Side-chain substitutions in a minibinder against a bacterial AAA domain-containing protein

The site on this bacterial AAA domain-containing protein posed a mixed chemical problem. Its strands carry aromatic side chains, bordered by loops and a short, positively charged helix, so a partner has to cover nonpolar surface while accommodating the polar groups around it.

Target sequence: MFKRQLKMDLPKHQSAFLWGARQTGKSSFLKSNYPKSIYYDLLDTHELARLSKAPYLLREEILAAPKEQIKKPIIIDEIQKIPELLNEIHWLIENSPAHFILCGSSARKLKTQSTNILGGRAWPFYFSL

Starting minibinder, 63 residues: ESIEEKVNKANVKNFKKDIKKVKDKKIKKEAESLLSEMLRKMEKKEPTIEIIYDIMDKLEEAQ

All structures were computed, and the effect of each substitution was judged from the modelled interface, with nothing measured experimentally. Substitutions were made in the binder, each time on the parent sequence, meaning the best design up to that point.

Trial 1 tested Val7Ile/Asn14Asp/Glu60Pro. Val7 lay against target Trp123 and Phe125, Asn14 hydrogen-bonded to the backbone of target Tyr126, and Glu60 bonded to target Ser106 and the backbone of Ala107 and Arg108. The combination was predicted to weaken binding. Ile7 kept its neighbours, but Asp14 traded its backbone bond for one to target Ser128, and Pro60 disengaged. Proline may also have distorted the binder's third helix.

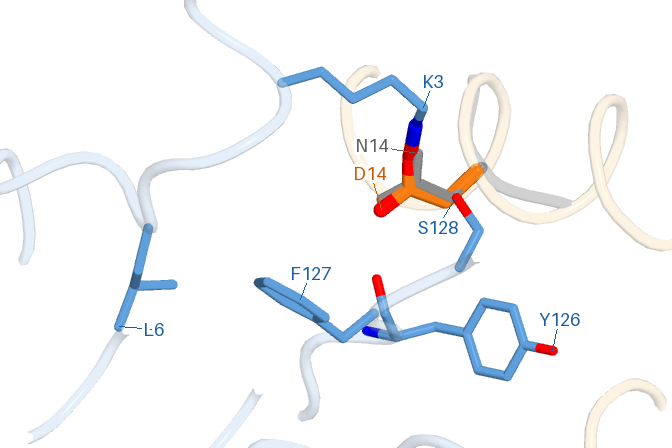
Asn14Asp near target Tyr126 and Ser128, with the old side chain gray, the new one orange and target residues blue. Each close-up shows one of several predicted models, with close polar atoms joined by dashes; the text follows the consensus of the predictions, so the two can differ.

Trial 2 introduced Asn11Trp/Tyr53Trp/Gln63Met. Asn11 bonded to the backbone of target Pro124 and Tyr126, Tyr53 bonded to target Trp19 amid largely nonpolar contacts, and Gln63 grazed target Ala21. These changes were expected to hurt greatly. The binder could not be placed reliably, perhaps because the bulky indoles did not fit.

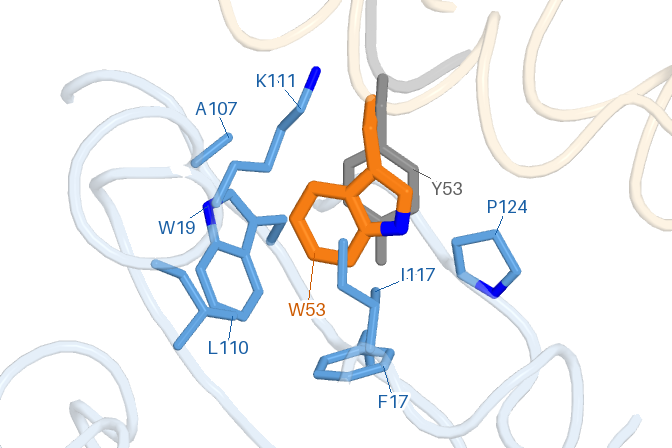
Tyr53Trp among target Trp19, Ala107, Ile117 and Pro124.

In trial 3, Lys17Thr/Leu59Val/Glu60Asn replaced a lysine bonded to the backbone of target Leu129, a leucine resting on target Tyr126, and the glutamate beside target Ser106. Predicted binding weakened. All three shorter side chains only skimmed the target, suggesting insufficient reach.

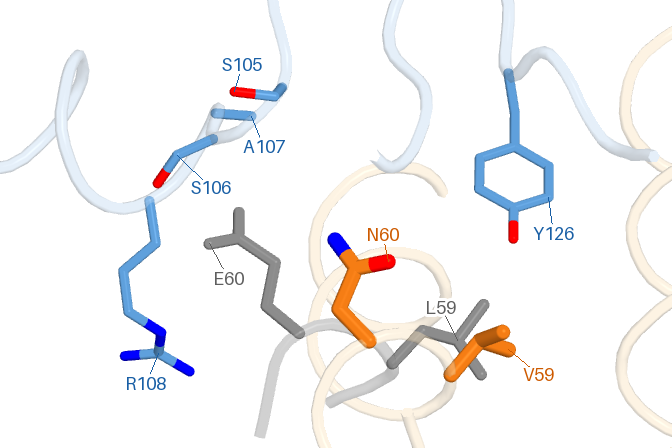
Glu60Asn and Leu59Val near target Ser106, Arg108 and Tyr126.

Trial 4, Val7Leu/Asn11Gly/Glu60Ala, altered the valine against target Trp123 and Phe125 along with two side chains that bonded to the target backbone. It was predicted to weaken binding sharply. No dependable arrangement emerged, plausibly because glycine and alanine cannot supply those side-chain hydrogen bonds.

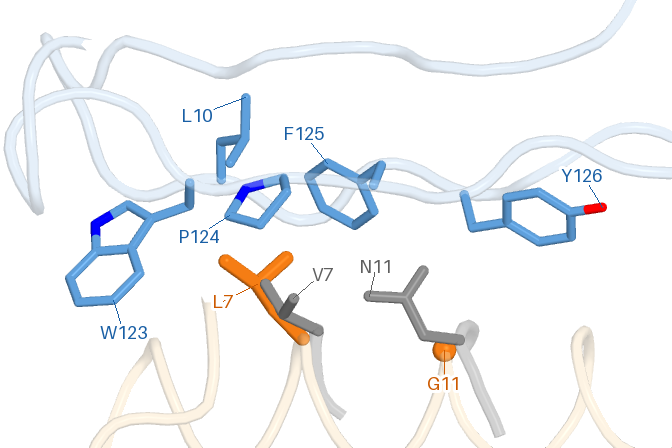
Val7Leu and Asn11Gly beside target Trp123 through Tyr126.

Trial 5 made Ile49Phe/Tyr53Leu/Glu60Leu, at positions touching target Pro124, Trp19 and Ser106, respectively. A large loss of binding was predicted. Phe49 reached more of the target, including Phe17, but the leucines made none of the former hydrogen bonds, and binder Asp57 lost its salt bridge to target Arg108. The added nonpolar contact apparently could not compensate.

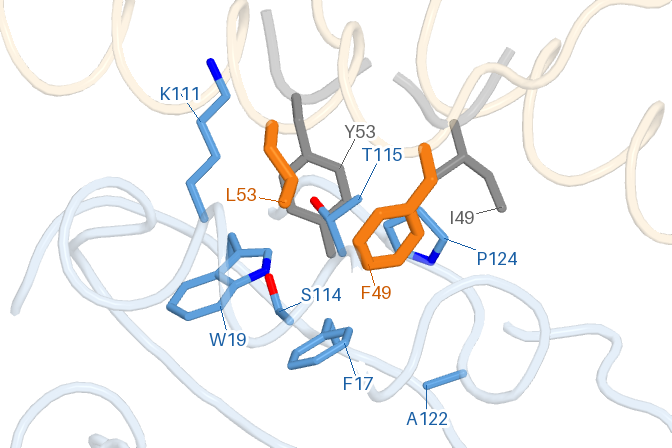
Tyr53Leu and Ile49Phe near target Phe17, Trp19 and Pro124.

Trial 6 combined Asn11Val/Tyr53Ser/Asp54Phe/Met56Phe. Besides the hydrogen-bonding Asn11 and Tyr53, it replaced Asp54, which brushed target Lys111, and Met56, which met target Trp19 and Tyr126. The set was expected to hurt severely. The binder's placement was too uncertain for contacts to reveal the cause.

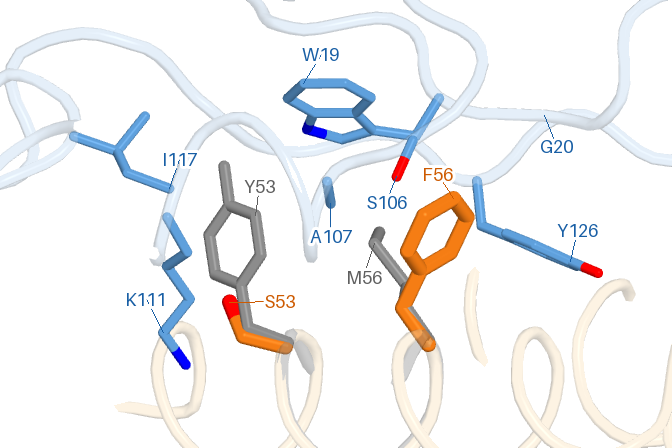
Tyr53Ser and Met56Phe, overlaid on the earlier design's pose, near target Trp19 and Tyr126.

Trial 7 tested Lys6Leu, at a residue only marginally touching target Asp9. Predicted binding was essentially unchanged, and the parent sequence was retained. Leucine remained just as peripheral, which probably explained the indifference.

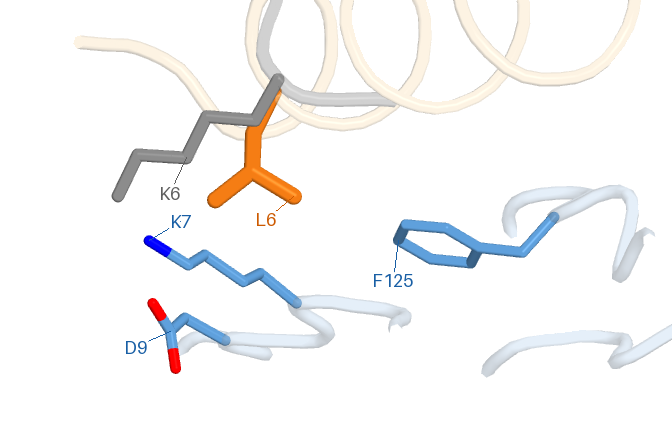
Lys6Leu near target Lys7, Asp9 and Phe125.

In trial 8, Met56Ile changed only the side chain against target Trp19 and Tyr126. It was predicted to strengthen binding and entered the parent sequence. Isoleucine kept both aromatic neighbours, while the salt bridge from binder Asp57 moved from target Arg108 to Lys111. A less flexible, branched side chain may have filled this space at a smaller cost in lost motion.

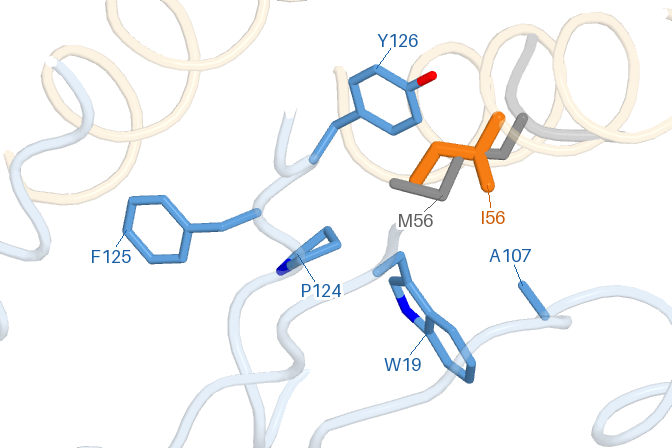
Met56Ile beside target Trp19 and Tyr126.

Trial 9 introduced Ile3Phe/Ala10Gln/Ile27Leu/Ile49Met. Ile3 touched target Pro11 and Trp123, Ala10 target Phe125, and Ile49 target Pro124, while Ile27 had no lasting contact. The set was expected to help, and all four were carried forward. Phe3 extended its contacts to target Asp9, Leu10 and Phe125, and Gln10 hydrogen-bonded to the backbone of target Lys7. Met49 and Leu27 behaved like their predecessors, so positions 3 and 10 were the likelier contributors, although neither was isolated.

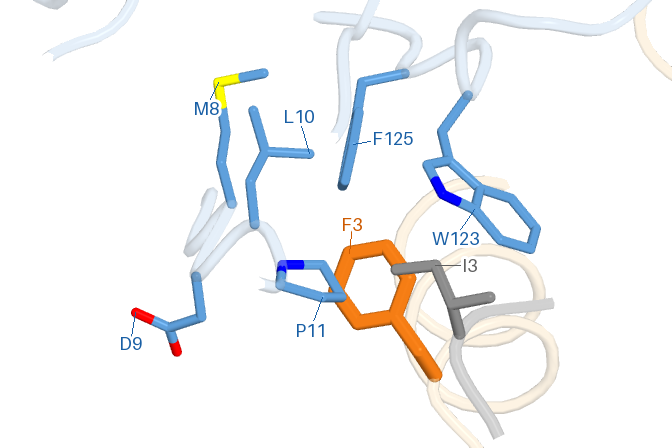
Ile3Phe among target Leu10, Pro11, Trp123 and Phe125.

Trial 10 tested Gln10Ile/Asn11Leu/Phe15Ile. Gln10 and Asn11 bonded to the target backbone, and Phe15 leaned on target Tyr126. Predicted binding fell steeply. Ile10 lost contact, Ile15 scarcely reached the tyrosine, and Leu11 lay along the target strand without hydrogen bonds. Nonpolar contact seemed a poor replacement for pairing with backbone groups.

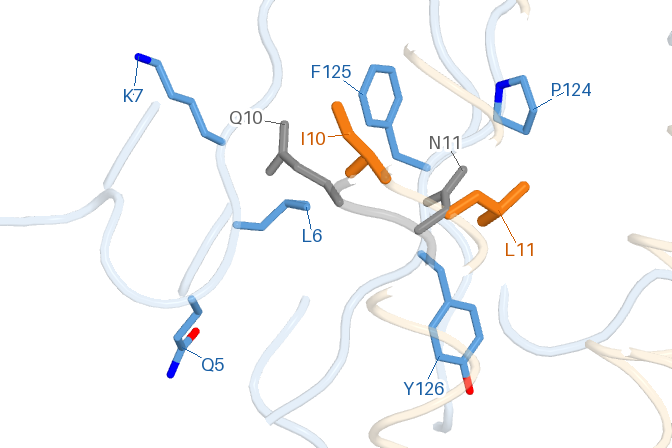
Asn11Leu and Gln10Ile near target Lys7, Pro124 and Tyr126.

Trial 11 made Lys6Arg, where the lysine now had no persistent target contact. It was expected neither to help nor to hurt and was not kept. Arginine only brushed target Asp9, apparently too loosely for the opposite charges to matter.

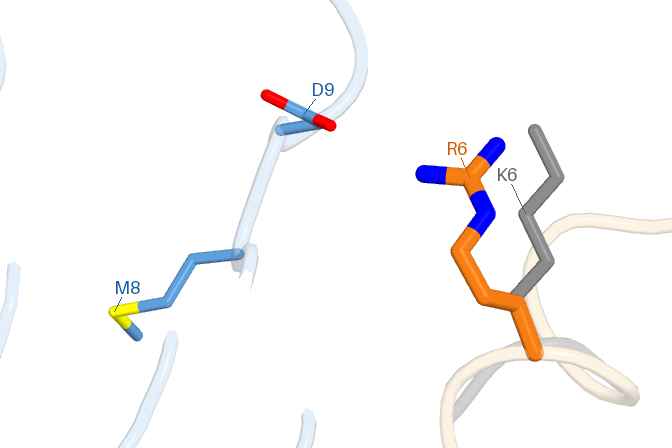
Lys6Arg near target Met8 and Asp9.

In trial 12, Asn11Lys/Lys13Thr/Leu59Ala replaced the strand-bonding asparagine, a lysine grazing target Gln5, and the leucine on target Tyr126. The variant was predicted to weaken binding greatly. It had no reliable docked position, possibly because lysine cannot both donate and accept hydrogen bonds as an amide does.

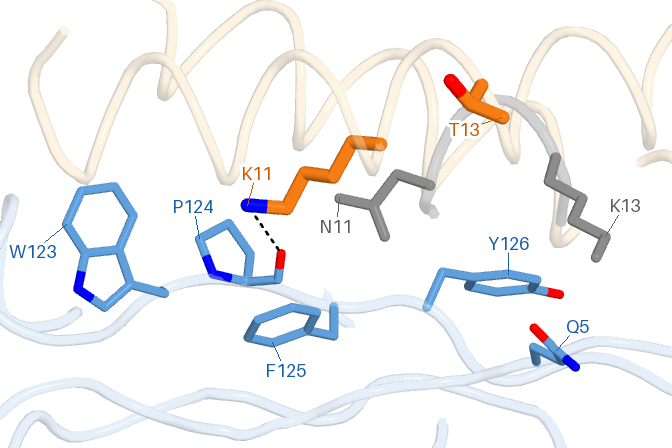
Asn11Lys and Lys13Thr near target Gln5, Pro124 and Tyr126.

Trial 13 combined Glu4Asp/Ile52Ala/Tyr53Phe/Leu59Ala, at residues touching target Trp123, Pro124, Trp19 and Tyr126, respectively. Much weaker binding was predicted. Phe53 made extensive contact but lacked the hydroxyl to bond with target Trp19, and Ala52 hardly reached target Pro124. Asp4 and Ala59 kept their partners. The missing bond and the smaller side chains may both have contributed.

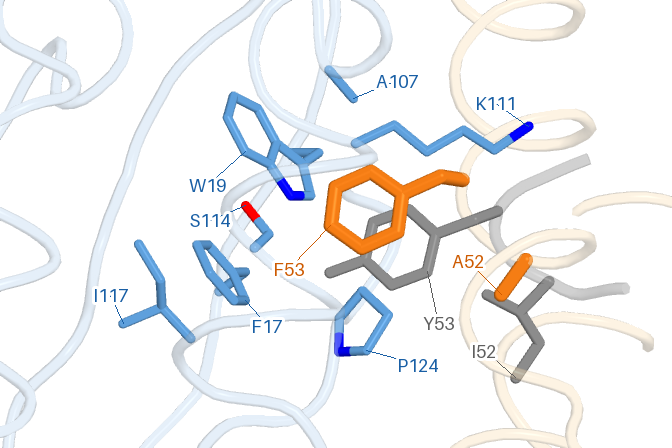
Tyr53Phe and Ile52Ala near target Phe17, Trp19 and Pro124.

Trial 14 tested Lys6Arg/Asn14Ser/Asp57Ser. Lys6 had no regular partner, Asn14 bonded to the backbone of target Tyr126, and Asp57 formed a salt bridge with target Lys111. The combination was predicted to strengthen binding and became the parent sequence. Ser14 preserved the backbone bond and settled against the tyrosine, Ser57 touched target Arg108 without a salt bridge, and binder Asp18 gained a bond to the backbone of target Leu129. Since Lys6Arg alone had been neutral, one or both serines probably mattered, perhaps by permitting a closer fit.

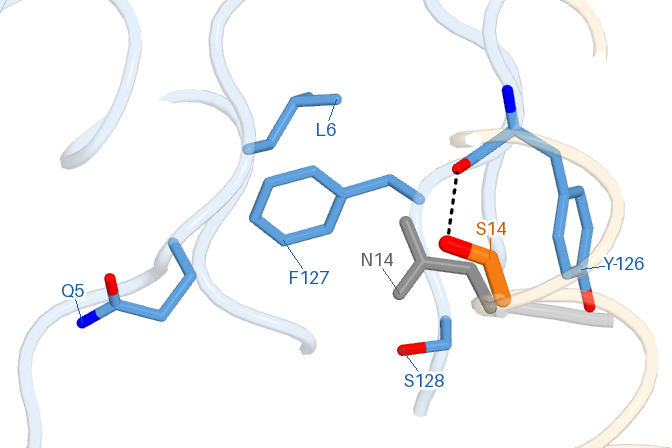
Asn14Ser beside target Tyr126, Phe127 and Ser128.

Trial 15 made Glu60Met alone, replacing the carboxylate bonded to target Ser106 and the backbone of Ala107 and Arg108. The substitution was expected to hurt. Methionine lay against target Trp19, Gly20 and Ser105 without those bonds. Glutamate likely suited the backbone NH groups at the start of the target helix, consistent with the poorer predictions for variants carrying proline, asparagine, alanine or leucine here.

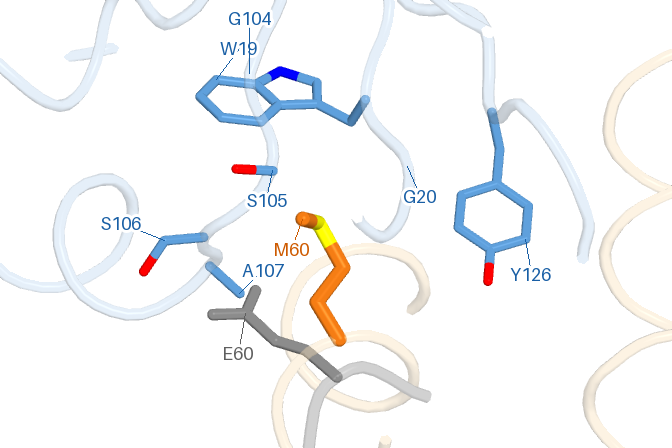
Glu60Met near target Trp19, Gly20, Ser105 and Ser106.

In trial 16, Gln63Ile replaced a residue that hydrogen-bonded to target Tyr126 and touched target Leu129. Predicted binding stayed about level, leaving the parent sequence in place. Isoleucine retained only the leucine contact, suggesting that the bond from the binder's terminus added little.

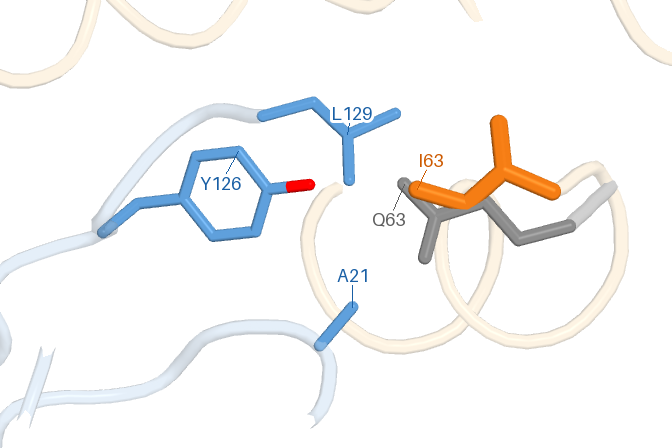
Gln63Ile near target Ala21, Tyr126 and Leu129.

Trial 17 tested Met49Leu, at a side chain resting on target Pro124. No appreciable change in binding was predicted, and methionine stayed. Leucine kept that contact and added target Gly119, so either nonpolar side chain appeared adequate.

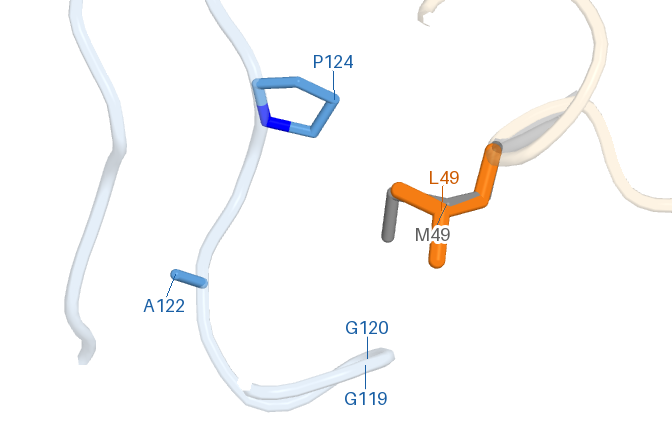
Met49Leu near target Gly119 and Pro124.

The best design came from trial 14 and carried Ile3Phe/Lys6Arg/Ala10Gln/Asn14Ser/Ile27Leu/Ile49Met/Met56Ile/Asp57Ser. Its interface was modelled with confidence, and it was predicted to bind far better than the starting design.

Final sequence: ESFEERVNKQNVKSFKKDIKKVKDKKLKKEAESLLSEMLRKMEKKEPTMEIIYDIISKLEEAQ

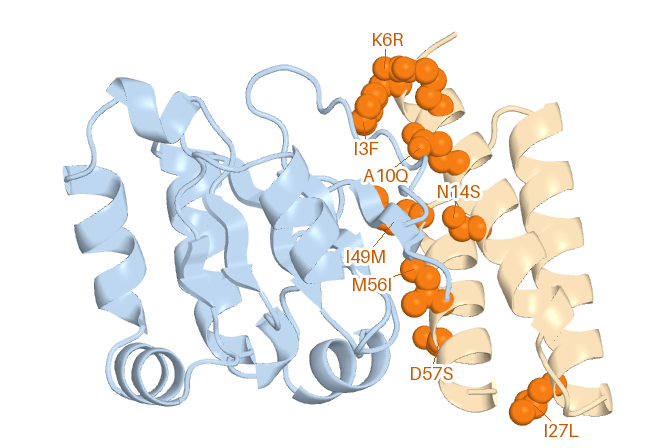
The final complex, with the target pale blue, the binder pale orange and side chains that differ from the start as orange spheres.

Overall, the predictions favored a binder whose first and third helices combined specific hydrogen bonds with nonpolar cover. The apparent polar anchors were binder Asn11 on the backbone of target Pro124 and Tyr126, binder Tyr53 on target Trp19, and binder Glu60 at target Ser106 through Arg108. Only Glu60 was tested alone, but every variant replacing Asn11 or Tyr53 fared far worse. Around these anchors, the models preferred isoleucine to methionine at binder position 56 and, within combined changes, favored an aromatic ring at 3, glutamine at 10, and small polar residues at 14 and 57. Binder positions 6, 49 and 63 tolerated the single substitutions tried. The predictions argued against trading the anchors' hydrogen bonds for nonpolar bulk and, less certainly, against shortening binder Phe15, Ile52 or Leu59 where they covered target Tyr126 and Pro124.